Designing a minibinder against a phytocyanin domain

The target was a phytocyanin domain-containing protein from the Closterium peracerosum-strigosum-littorale complex.

Target sequence: MKLLKPGTWTPKNWNPWSVGFLKRWKVPEEIKVGDKLVFKWTSKANVYLYNGGDEGDYDACVKNSERGTMLAPTSRYGRYAYQADQSCVTLFFASTVACKKGLKFKTSVAC

Starting binder: MEDIAYMYVLVERPDGIPVAAFLIRPTENGTETYFVDFEYDETLSEDAAFEFLENVLREEEED

Structure prediction before any mutation:
């Protein structure tokens, strides 16, 4: 179960003993048009976006996909905000420096 | 061998209010992902949401 109980807590009201649901293997399956994804890292990473049709390149962690975009360059520290303005697409994100080790995820933008 | 990078990610509504957060952590035994949804709270800051994720990681490392 990945969903939180509605209306019962926020980070300001967070109870450490209720965090047992945090060990999940999924990221949000869907976000809304207009949402932002804000990436933050404090170890060597970048932010790379594969074109929504390039799931194969995402699966193979191609570092310089012809249709992919380096959104944030490799650095030891960083923050990047991605604006999800296009509906009905799947976004394939990776940090290409550790993509083959699993530092990647995908999410869909609702129609 | 380089250390495995961590990535913290927030999902924010258009007004900048975080509504979800997750941490992606590659390990030797596979990728760990920690995910939480927040109740919408217009007083919740981006920094507070990131601090929540950092606290989760710190508690996992202390075990």

Every structure and binding outcome here came from computed predictions, and none was measured.

1. With A5Y/Y8R, predicted binding was comparable to that of the starting design, which remained the current lead. In a binder loop, Y5 reached target V97, A98 and K101. On the first strand, R8 kept the backbone hydrogen bond to target K40 and added a bond to T42, but binder E54 lost its salt bridge to K40.

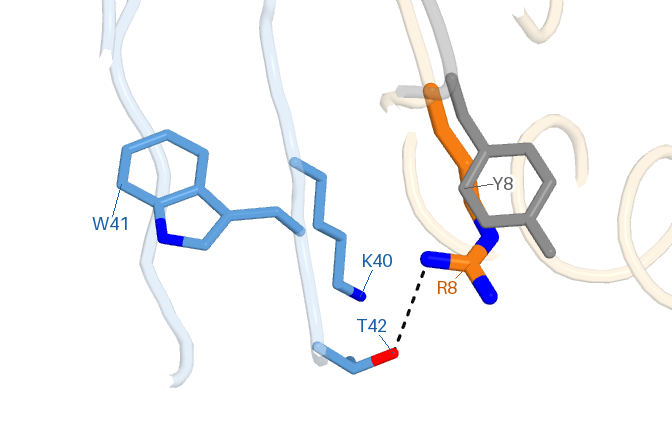
Y8R beside target K40, W41 and T42, with the old side chain gray, the new one orange and target residues blue. In every panel, a dashed line is a polar contact in that particular model; the text follows the consensus of the predictions, so the two can differ.

2. With V11I/Y34E, binding was expected to decrease relative to the current lead. The larger I11 added target P28 and L37 to its contacts. On the third strand, however, tyrosine had rested against target L22, whereas glutamate only grazed P16 and W25. A charge may have suited that hydrophobic patch poorly, though neither mutation was tested alone.

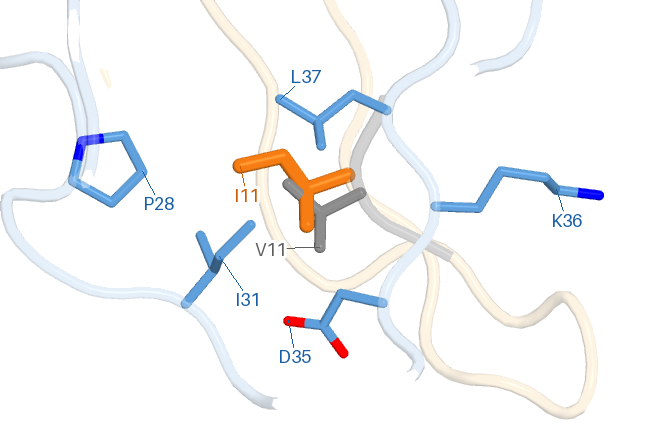
V11I with target P28, I31, D35 and L37.

3. E39H/E54W/V56L likely made a looser binder. In the helix, tryptophan gave up the salt bridge to target K40 and merely brushed T42. L56 made little contact and H39 no steady contact. The binder shifted, and its M7 and V11 lost hydrophobic partners, target W41 and I31.

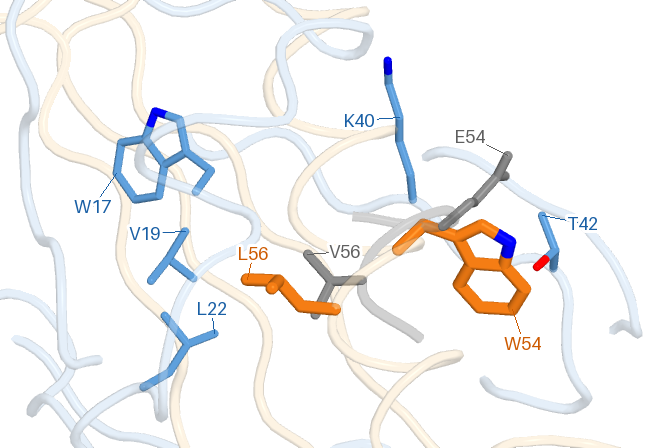
V56L and E54W near target W17, L22, K40 and T42.

4. The E12T/E46R complex was predicted to hold about as tightly as the current lead, which stayed in place. Two salt bridges disappeared, from binder E12 to target K36 and from binder E46 to target R79. T12 kept the backbone bond to K36, suggesting that strand pairing mattered more than these charge pairs.

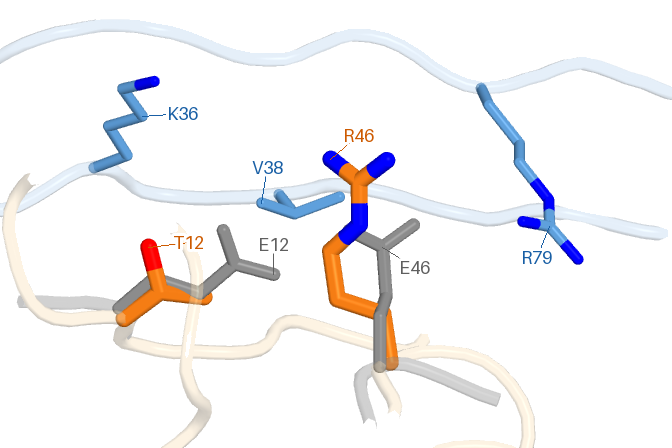
E12T and E46R with target K36, V38 and R79.

5. When Y8I was made, binding was likely to be comparable, and the lead was unchanged. Isoleucine lost the ring's contact with target K40 but preserved the backbone bond, so an aromatic side chain seemed dispensable here.

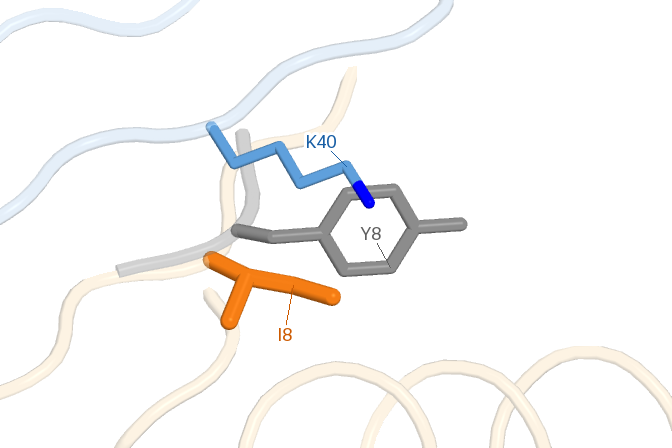
Y8I beside target K40.

6. With E46D, expected binding fell below the current lead's. The shorter acid no longer formed a salt bridge with target R79, and binder F50 lost contact with target V38. Since design 4 had tolerated losing that bridge, the disturbed packing was perhaps the likelier cause.

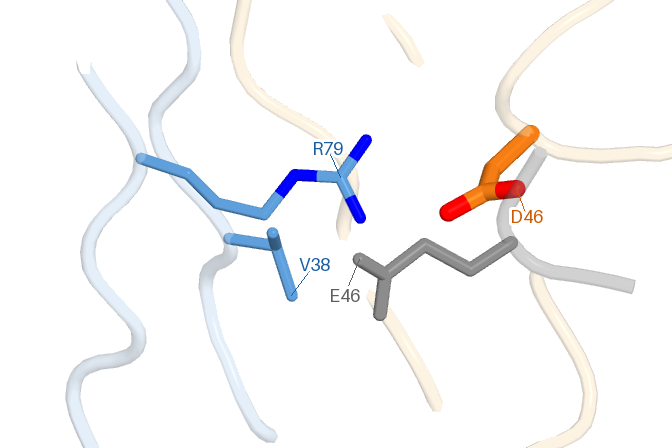
E46D with target V38 and R79.

7. F35R likely made a tighter binder, and it became the current lead. On the third strand, phenylalanine had touched target P28. Arginine kept that contact, lay along target R24 and hydrogen-bonded to the backbone of K26. Its long chain and polar tip apparently outweighed any repulsion from R24, and binder I24 also gained target V27.

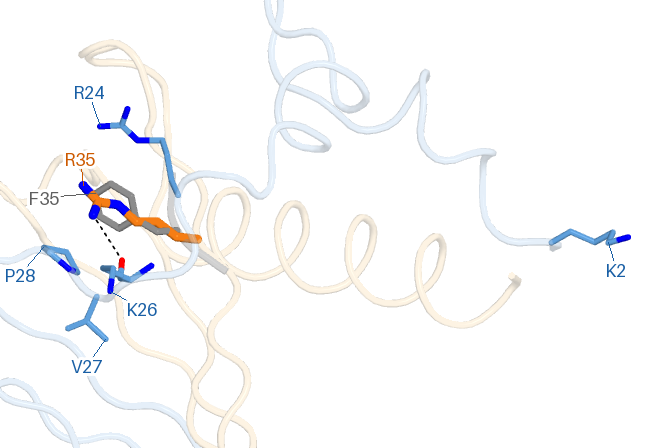
F35R with target R24, K26, V27 and P28.

8. The L10Y/E12Q/E46Q complex was modelled as less tight than the current lead. Y10 and Q12 kept their backbone bonds to target V38 and K36, and Q46 hydrogen-bonded to target R79, but the salt bridges at binder positions 12 and 46 were gone. Binder V11, I24 and R35 also lost nonpolar contacts as the complex rearranged, which may have mattered more.

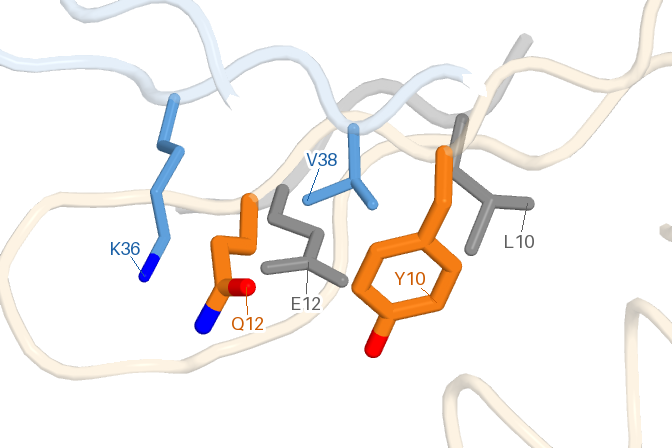
E12Q and L10Y beside target K36 and V38.

9. When I24N/L44A/R58A was introduced, predicted binding was far poorer. On the second strand, I24 had nestled against target V27, L103 and F105, and polar asparagine lost all three. Positions 44 and 58 had no steady target contact before or after, making I24N the main suspect, although it was not isolated.

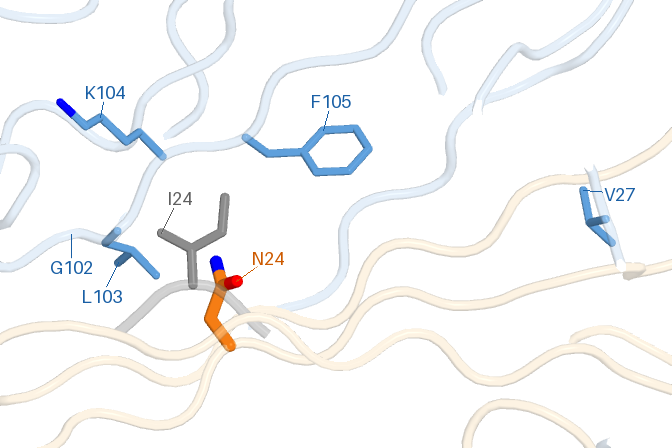
I24N with target V27, L103 and F105.

10. With Y8T/P14A, binding was expected to stay level, and the current lead was retained. Threonine preserved the backbone bond to target K40, again suggesting a tolerant position. In the loop after the first strand, alanine weakened the contact proline had made with target G34, at little apparent cost.

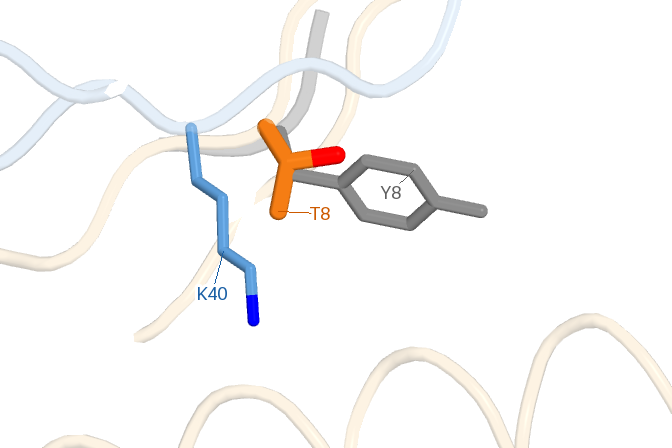
Y8T beside target K40.

11. F22Y likely loosened binding. On the second strand, phenylalanine had contacted target V27, P28 and F105. Tyrosine kept F105 and hydrogen-bonded to target T107, but left the other two. Accommodating the hydroxyl seemed to draw the ring off its hydrophobic seat.

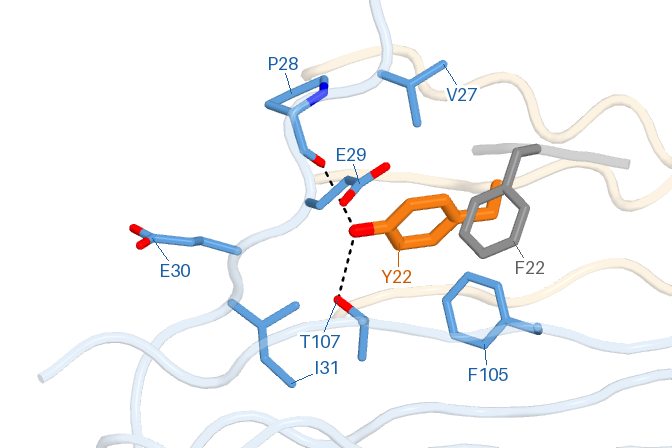
F22Y with target V27, P28, F105 and T107.

12. The T33S/F38I/E60D complex was predicted to be weaker than the current lead. Each new side chain was smaller, and none held a steady target contact. On the third strand, T33 had lain against target W25, K26 and V27, and F38 against W14, while E60 had only skimmed target L22. Lost packing was a plausible shared cause.

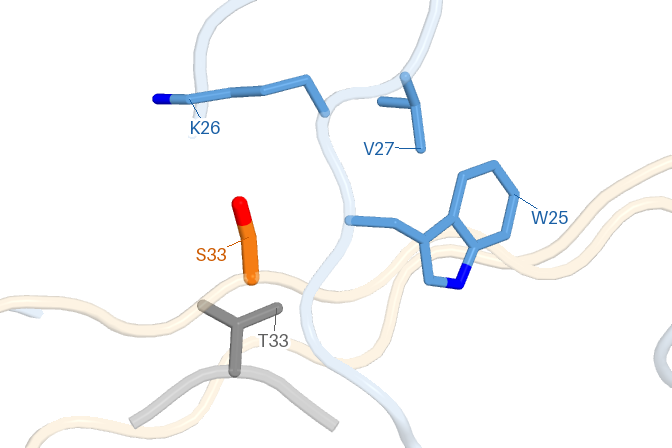
T33S with target W25, K26 and V27.

13. With Y8R/T33I/E46R, predicted binding was better, and this design became the current lead, retaining F35R. I33 kept threonine's contacts with target W25, K26 and V27 and added a backbone bond to K23. R8 stayed against target K40, while R46 met target V38 despite the positive K36 and R79 nearby. Both arginines had appeared in neutral designs, which hinted at T33I without isolating it.

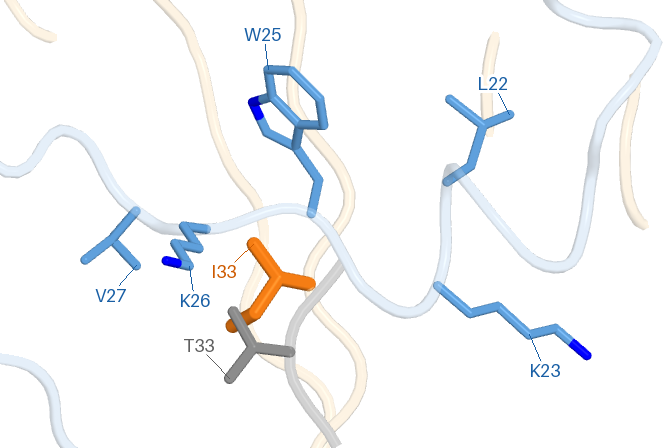
T33I with target K23, W25, K26 and V27.

14. With L10K/Y34I/F50Y, binding was expected to drop sharply. K10 kept its backbone bond to target V38, and I34 traded target K23 for W14, P16 and L22. In the helix, F50 had covered target V38 and K40, but tyrosine made no steady contact. Binder E12 and R46 also left V38, so disruption there may have contributed.

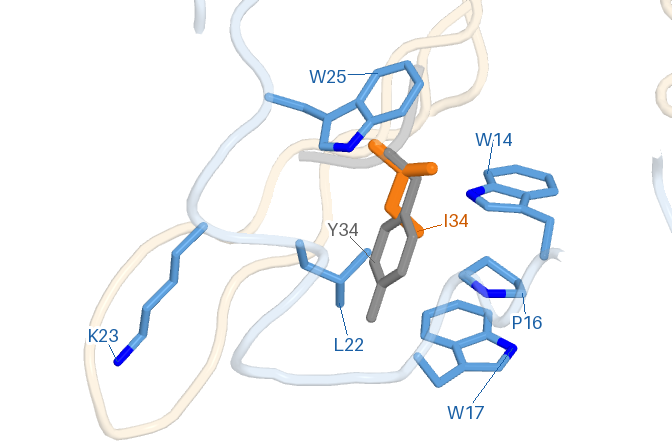
Y34I with target W14, P16, L22 and K23.

15. A5M/E60A likely gave a tighter binder, and both mutations joined the current lead. Methionine turned a glancing loop contact with target A98 into a steady one. A60 gave up glutamate's contact with target V19 and its salt bridge to K23. The added nonpolar contact may have helped, but the contacts did not clearly explain the gain.

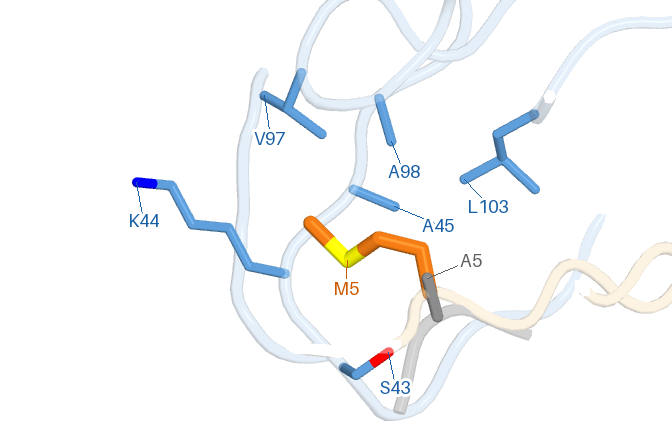
A5M with target S43, A98 and L103.

16. The F22Y complex, now built on the current lead, was again predicted to be less tight. Tyrosine once more kept target F105 but lost V27 and P28, and binder V9, V11 and I24 each lost a hydrophobic partner. The repeat strengthened the case for a ring without a hydroxyl.

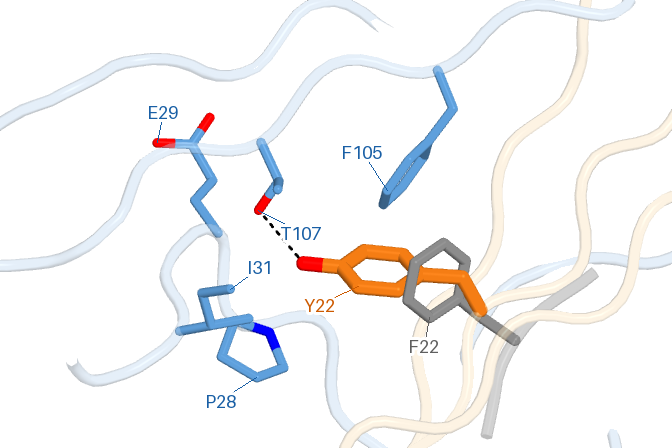
F22Y near target P28 and F105, with the old binder laid onto the new pose.

17. When D41E/N55R/V56I was made, binding was likely to be poorer. None of the original residues had steady target contacts, and only R55, in the helix, gained one, with target W9. The binder shifted, but the contacts left the decline unexplained.

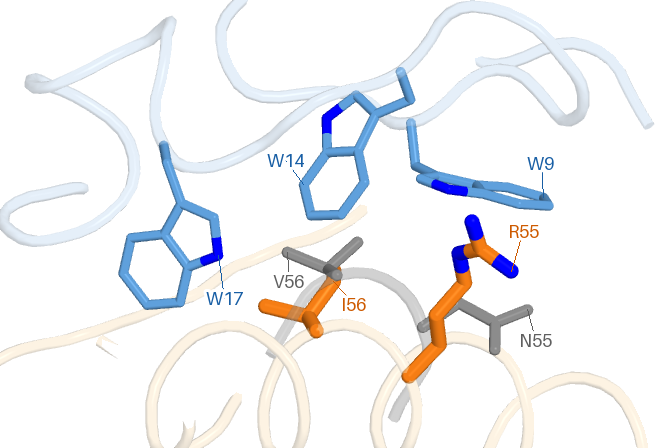
N55R and V56I near target W9, W14 and W17.

18. With E12V, expected binding decreased greatly. Valine kept the backbone bond to target K36 but lost glutamate's contact with V38. The binder moved, separating its F22 from target V27 and P28 and its I33 from V27. Similarly shaped threonine had been tolerated in design 4, so polarity or this wider displacement may have mattered more than the local loss.

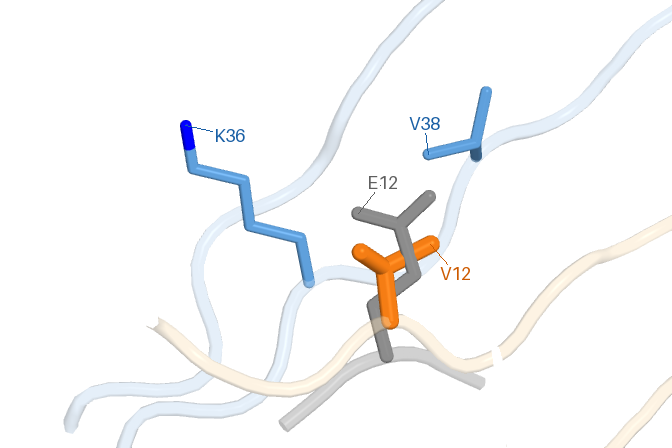
E12V beside target K36 and V38.

The best design overall was design 15, carrying A5M/Y8R/T33I/F35R/E46R/E60A. It was predicted to bind far better than the starting design, with a confidently modelled interface.

Final binder: MEDIMYMRVLVERPDGIPVAAFLIRPTENGTEIYRVDFEYDETLSRDAAFEFLENVLREAEED

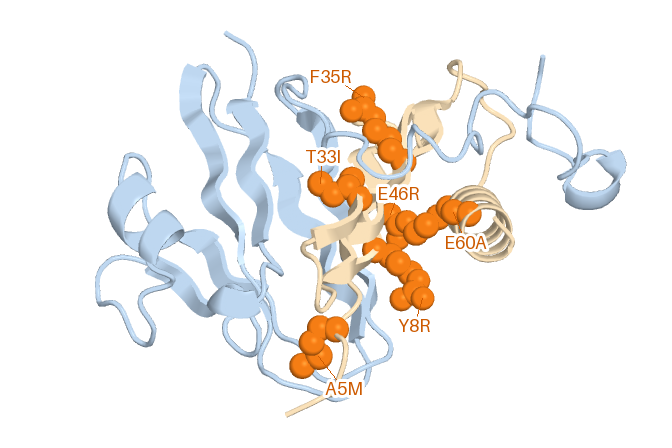
The final complex, with the target pale blue, the binder pale orange and side chains that differ from the start as orange spheres.

For this target, the predictions favored a binder strand whose positions 8, 10 and 12 paired through the backbone with target K40, V38 and K36. Position 8 accepted varied side chains, whereas position 12 fared best with glutamate or, in one pairing, threonine. Alongside, binder M7, V9 and V11 supplied nonpolar contacts to target I31, L37, F39, W41 and F105, and binder R13 formed a salt bridge with target D35.

The predictions also favored hydrophobic F22 and I24 against the target's V27, P28, L103 and F105 patch, and a long hydrogen-bond donor, R35, reaching the backbone of target K26. With less certainty, they favored binder I33 over target W25 to V27, F50 over V38 and K40, and M5 against A98. Salt bridges from binder positions 12 and 46 appeared optional. The changes to avoid were tyrosine at 22, valine at 12 and aspartate at 46 and, judging from combined mutations, asparagine at 24, tyrosine at 50 and smaller side chains at 33 and 38.